Nanobody design against a bacterial MPN domain-containing protein

The target, an MPN domain-containing protein: MILNNEQINYIINHAKKEYPKEVCGIIAGIVDNVKKIYRMKNVSEKPEICYFMDAKEQFKIFKKIRKQSFELLGIYHSHTNSKAYPSLRDVEMAYYDNVVYLIVSLENFNNPKIKAYKILNKKIKEQNIEKG

The starting nanobody, numbered sequentially rather than by an antibody scheme: EVQLVESGGGLVQPGGSLRLSCAASGRSVSTLNMGWFRQAPGQEREFVALIVSDDDLTDYSDSAKGRFTISRDNAKNTVYLQMNSLKPEDTGVYFCAASEFIFNLGKYWGQGTQVTVSS

This is the structural model for those sequences.
Amino acid sequence: MILNNEQINYIINHAKKEYPKEVCGIIAGIVDNVKKIYRMKNVSEKPEICYFMDAKEQFKIFKKIRKQSFELLGIYHSHTNSKAYPSLRDVEMAYYDNVVYLIVSLENFNNPKIKAYKILNKKIKEQNIEKG
Amino acid sequence: EVQLVESGGGLVQPGGSLRLSCAASGRSVSTLNMGWFRQAPGQEREFVALIVSDDDLTDYSDSAKGRFTISRDNAKNTVYLQMNSLKPEDTGVYFCAASEFIFNLGKYWGQGTQVTVSS
């Protein structure tokens, strides 16, 4: 997955803005080139420890991505009190075979960590974030 | 765990109509984004229709627009696909699919029901 500094900061700033609630969003583009990042509303019943994307927003973004001939490249969310690593719940909720899960940790609010993973059949594999 | 069972497929003449049903168990259809996909022999599954969880927002493939209608009956825990003005190119196995996330409806799949449109 190829991200520039502005795209990375866009994700981190979203996470900081809603702290101590987790944020989530959609990363779309072509092959490995990120073209659009959509911030999504976290409608989880316990937003400080998990996330759930709003169904109406999912629908709107789905239609936009199709219209632009982009594809889903990744899904991001933040952790407020834990490291940038998939939780047991993140692994259980990982339904996407060909997407990258991007996790922003604000465990140290002033020194955010961002990591990328693929999760296949409950197996976690770290991915590179390449500077574009 | 969600289970999906399709029914209502069959043989129909061009211009005819069919109504497919997808009965869900394990969870309420009101909590799932649900859709229909179809697969012709030797081809990949293609998107047909989508209905969003907790809302009646719908979307269709270009080939389905104006001819097919997806709907939901929460009391029967069932999603329907009304197919009108059927063409031979609509022939294939129709699969019901569901997920909490509409970018991957194929978290849960039904077994499929055959639709054949021929003279």

Every structure and binding outcome described here is a computed prediction, not a measurement.

1. The model suggests that T58->I in the binder's CDR2 leaves affinity for the target lower than before. T58 only grazes target F59, and with isoleucine in its place the binder cannot be positioned reliably. The edit trades a hydroxyl for a more hydrophobic side chain, but so faint a contact does not explain the loss. The starting sequence remains the working design.

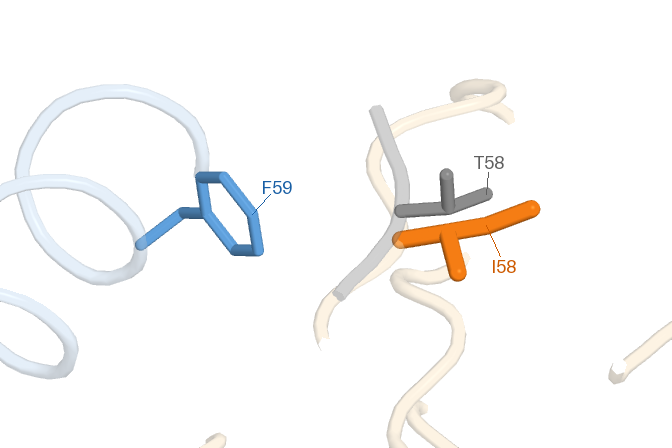
Binder edit T58->I near target F59, with the old side chain in gray, the new one in orange and the target in blue. The close-ups each come from a single predicted structure, whose polar contacts are dashed; some don't hold up in repeat predictions, and the text doesn't count them.

2. D55->S + E100->D + K107->R in the binder is expected to raise affinity for the target. In CDR2, serine gives up the salt bridge from D55 to target K56, while binder L57 gains contact with that lysine. In CDR3, the shorter D100 still rests against target F52 and keeps the backbone hydrogen bond to target Q58. R107 lies against target Y95 as lysine does, and adds a hydrogen bond to it. That bond may help, though the edits cannot be credited separately. All three enter the working design.

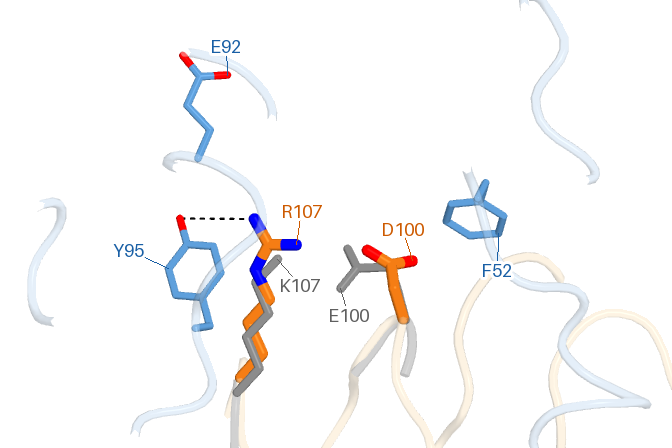
Binder edits E100->D and K107->R with target F52, E92 and Y95.

3. Looking at D100->G + F101->L + F103->L, all in CDR3, the predicted binding verdict is strongly unfavorable. In the working design, binder F101 meets target I26, M53, L72, I75 and Y96, while binder F103 meets I26, I61, F62, I65 and L72. The variant has no dependable binding geometry. Leucine may be too small to replace the rings on this hydrophobic surface, and glycine may loosen the loop. The edits are dropped.

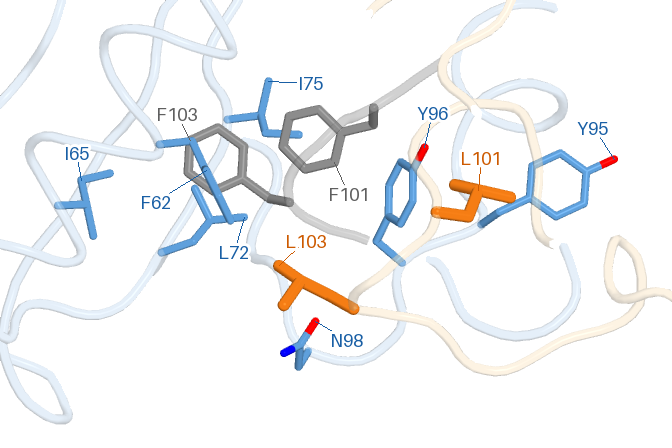
Binder edits F101->L and F103->L, laid onto the earlier design's pose, with target residues including F62, I65, L72, I75 and Y96.

4. The model suggests that D100->Y + F103->L + R107->W leaves affinity far lower than before. Again no trustworthy complex emerges. The edits put bulky rings where binder D100 meets target F52 and where binder R107 bonds to target Y95, and they remove the ring at 103. F103->L is shared with design 3, which makes it a suspect without isolating it. The working design stands.

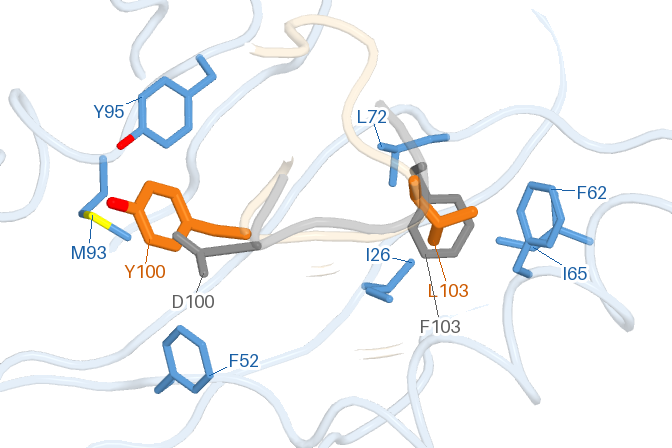
Binder edits D100->Y and F103->L with target residues including I26, F52, F62, I65 and L72.

5. S99->G in the binder's CDR3 is expected to lower affinity. Serine lightly brushes target Y96, whereas glycine makes no persistent contact, and binder L57 also loses its contact with target K56. Since the serine's direct contact is slight, the cost may come from added flexibility just ahead of the loop's main binding residues. S99 is retained.

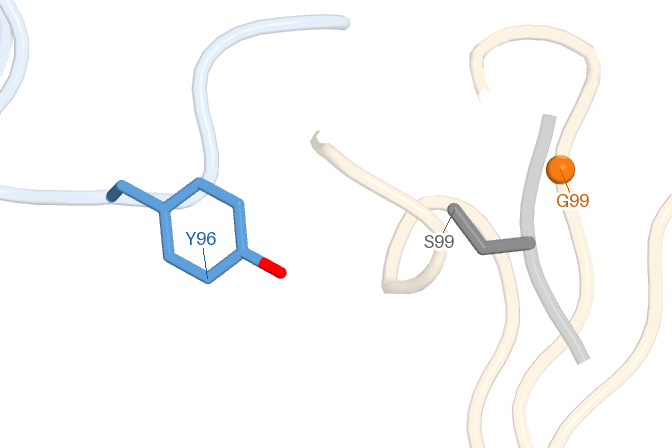
Binder edit S99->G near target Y96.

6. Looking at N33->F in CDR1, the predicted binding verdict is strongly favorable. Asparagine only skims A55 and Q58 on the target's helix, while phenylalanine settles against both. The ring probably fills space that the small polar side chain leaves open, covering the alanine methyl and the nonpolar stem of the glutamine. Binder L57 loses contact with target K56 here too, so that contact appears dispensable. F33 joins the working design.

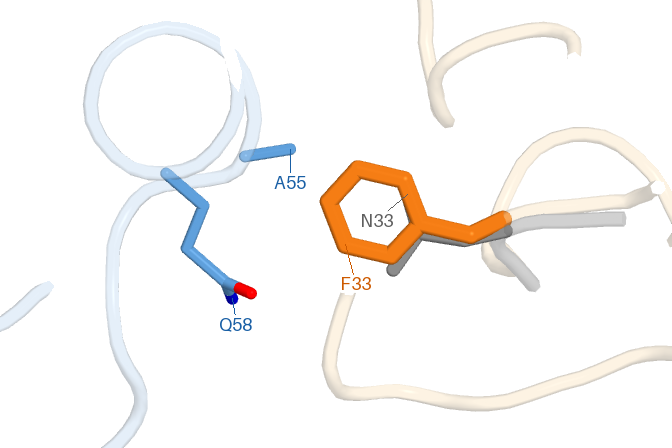
Binder edit N33->F with target A55 and Q58.

7. The model suggests that F103->Y in CDR3 leaves affinity much lower than before. Tyrosine still reaches target F62 and L72 but loses the contacts that phenylalanine makes with I26, I61 and I65. The only chemical difference is a hydroxyl, which probably finds neither room nor a hydrogen-bond partner among these hydrophobic side chains. Being aromatic is apparently not enough here, and F103 stays.

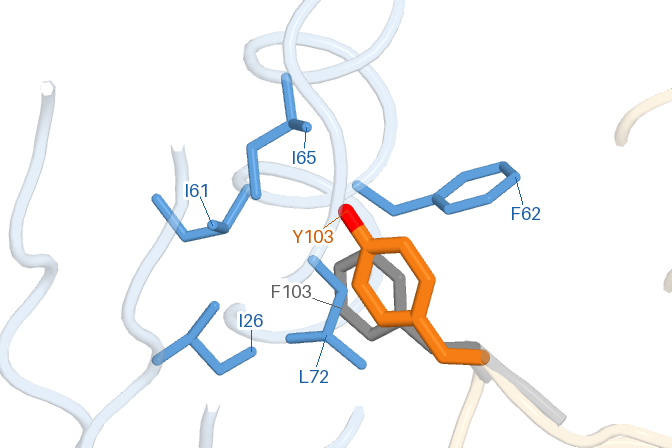
Binder edit F103->Y with target I26, I61, F62, I65 and L72.

8. S53->P in the binder's CDR2 is expected to raise affinity. Proline turns a glancing contact with target A55 into close packing. Its nonpolar ring suits the alanine methyl and may also stiffen the loop. Meanwhile target Y95 changes hydrogen-bond partners, from binder R107 to binder S99. P53 is carried into the working design.

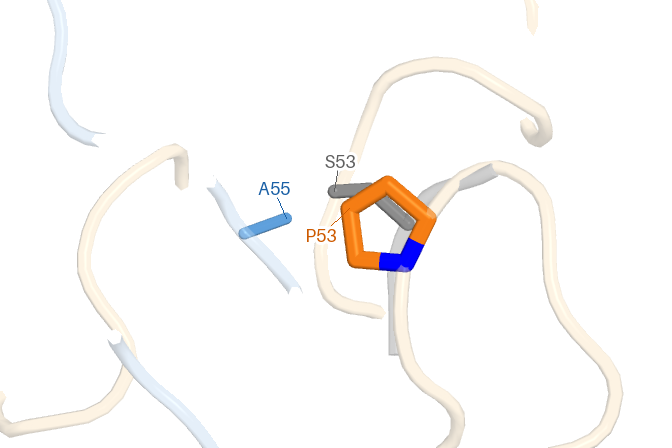
Binder edit S53->P beside target A55.

9. Looking at D54->N in CDR2, the predicted binding verdict is neutral. Aspartate and asparagine both make only marginal contact with target K56. Removing a negative charge near a lysine could be costly, but this pair seems too loosely associated for it to matter. The working design keeps D54.

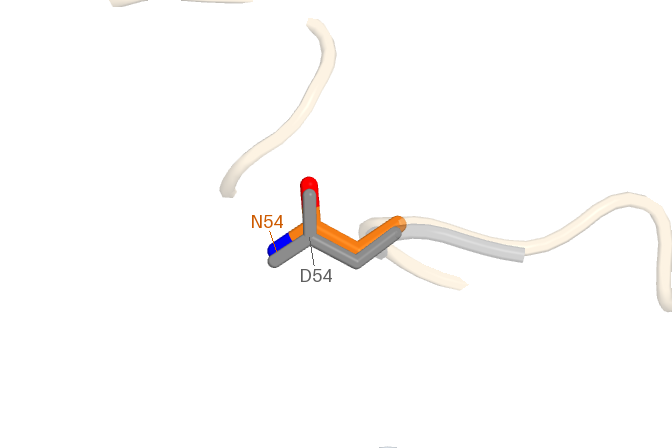
Binder edit D54->N, with no target residue close enough to be drawn.

10. The model suggests that V52->F in CDR2 leaves affinity far lower than before. Valine fits against target A55 and F59, but phenylalanine retains only F59. Binder L50 and L57 both lose their hold on target F59, and the hydrogen bond from binder S99 to target Y95 disappears. The ring probably crowds a space that valine already fills, displacing its neighbors from the helix. V52 is kept.

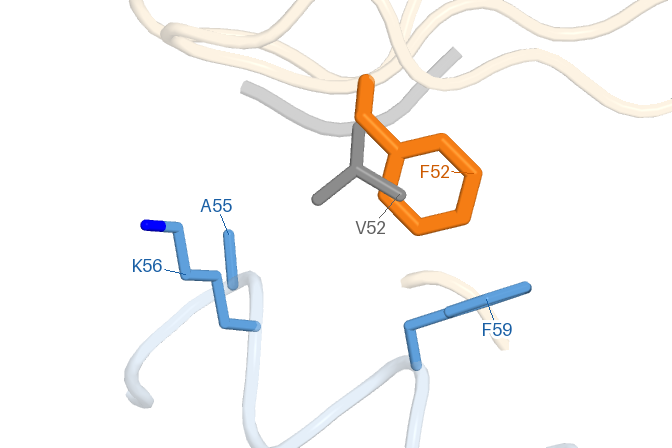
Binder edit V52->F with target A55, K56 and F59.

11. S28->T + T31->S + D54->N in the binder is expected to leave affinity essentially intact. CDR1 positions 28 and 31 make no lasting contact with the target before or after, and position 54 remains at the fringe of target K56. Binder N104 stops packing against target Y95, at no evident cost. These conservative edits are not adopted.

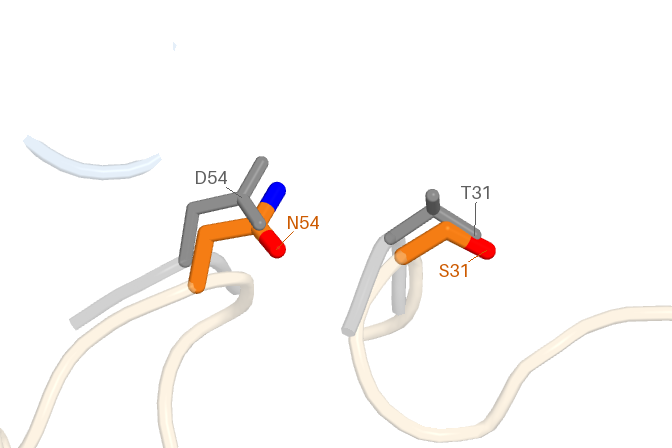
Binder edits T31->S and D54->N, with no target residue near enough to show.

12. Looking at L57->D + F101->T + N104->F, the predicted binding verdict is unfavorable. D57 still meets target F59, though it now sets a charge against the ring. T101 hydrogen-bonds to target Q58 and contacts Y96, but gives up the hydrophobic contacts of F101 with I26, M53, L72 and I75. F104 stays against target Y95 and Y96 without the asparagine's hydrogen bond to the Y95 backbone.

Binder F103 also shifts, gaining target Q58 and Y96 while losing I65, and binder S99 loses its bond to Y95. Reduced hydrophobic burial at 101 is a plausible cause, but the edits are not tested separately. None is kept.

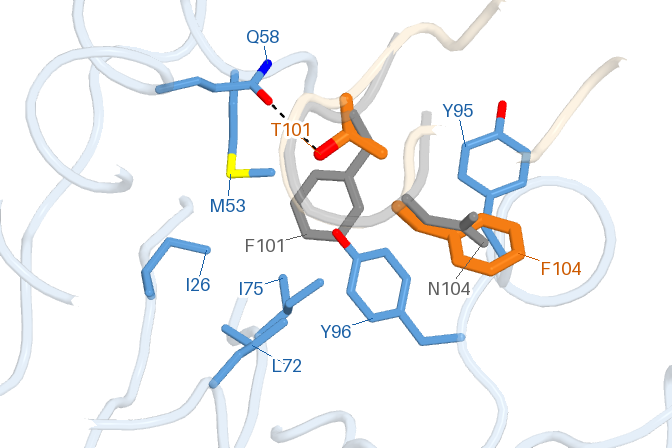
Binder edits F101->T and N104->F with target I26, M53, Q58, L72, I75, Y95 and Y96.

13. The model suggests that S28->T alone leaves affinity about where it was. Neither side chain at this CDR1 position engages the target consistently, so the added methyl has no apparent partner. The result agrees with design 11, and the working design is unchanged.

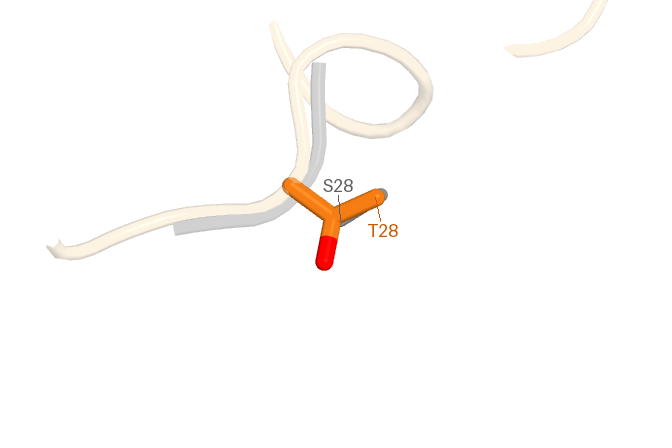
Binder edit S28->T, with no target residue within drawing range.

14. L32->I + F33->N + P53->A in the binder is expected to lower affinity. Position 32 stays clear of the target. N33 and A53 merely brush target A55, where phenylalanine and proline sit snugly, and position 33 loses target Q58. Binder S55 and L57 gain contact with target K56, binder S99 moves its hydrogen bond from target Y95 to Y96, and binder N104 lets go of Y95. Together with designs 6 and 8, this suggests that covering A55 matters more than reaching K56. The edits are set aside.

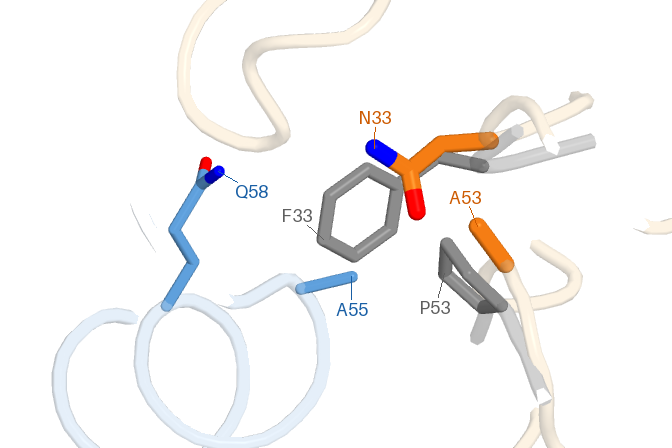
Binder edits F33->N and P53->A with target A55 and Q58.

15. Looking at L32->I alone, the predicted binding verdict is neutral. Neither isomer at this CDR1 position holds a contact with the target, and the loss of packing between binder N104 and target Y95 is again tolerated. The decline in design 14 therefore more likely comes from the edits at 33 and 53. L32 remains.

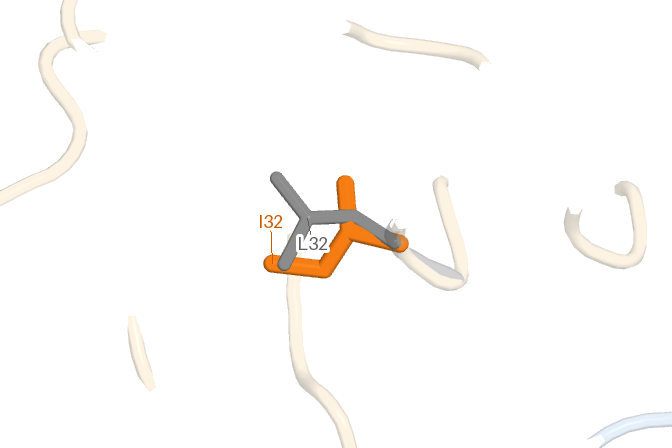
Binder edit L32->I, with no target residue close enough to appear.

16. The model suggests that S55->G + I102->M + R107->F leaves affinity much lower than before. G55 loses the serine's faint contact with target K56. M102 preserves the isoleucine's backbone hydrogen bond to target Q58 and its packing with Q58, F59 and F62. F107 still lies against target Y95, although binder S99 no longer bonds to that tyrosine. These modest changes do not account for so large a drop, and no single edit can be blamed. The working design stands.

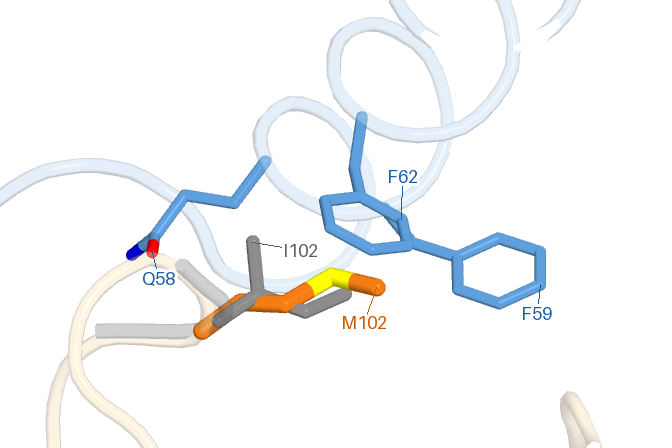
Binder edit I102->M with target Q58, F59 and F62.

The best design overall is design 8, which carries N33->F + S53->P + D55->S + E100->D + K107->R. Its interface is modelled with confidence, and it is predicted to bind far better than the starting nanobody.

Its sequence: EVQLVESGGGLVQPGGSLRLSCAASGRSVSTLFMGWFRQAPGQEREFVALIVPDSDLTDYSDSAKGRFTISRDNAKNTVYLQMNSLKPEDTGVYFCAASDFIFNLGRYWGQGTQVTVSS

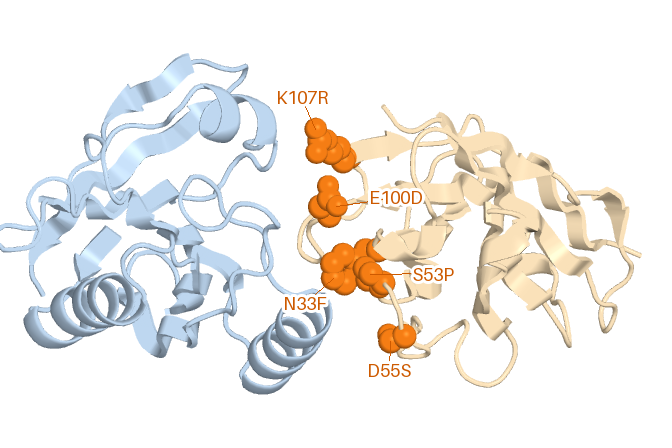
The whole final complex, with the target in pale blue, the binder in pale orange and the side chains that differ from the start as orange spheres.

For this target, the predictions favor a hydrophobic CDR3 tip set between the helix and the strand residues I26, L72 and I75. Binder F101 covers those residues and target M53, while binder F103 extends to the helix at I61, F62 and I65. Phenylalanine is preferred at both positions, most clearly at 103, where even an added hydroxyl is costly. Every combination that shrinks either ring fares worse. Between them, binder I102 lies along target Q58, F59 and F62, and binder positions 100 and 102 make backbone hydrogen bonds with Q58.

Along the helix, the predictions favor nonpolar side chains matched to the available space: a ring at binder 33 over target A55 and Q58, proline at 53 against A55, and a compact valine at 52, which shares target F59 with binder L50 and L57. Polar residues border this core. Binder D59 forms a salt bridge with target R66, binder S99 and N104 hydrogen-bond to target Y95, and binder R107 rests against it.

The edits to avoid are a bulky ring at binder 52, tyrosine at 103, glycine at 99 and isoleucine at 58. A salt bridge to target K56 appears unnecessary, and conservative edits at binder 28, 31, 32 and 54 make little predicted difference.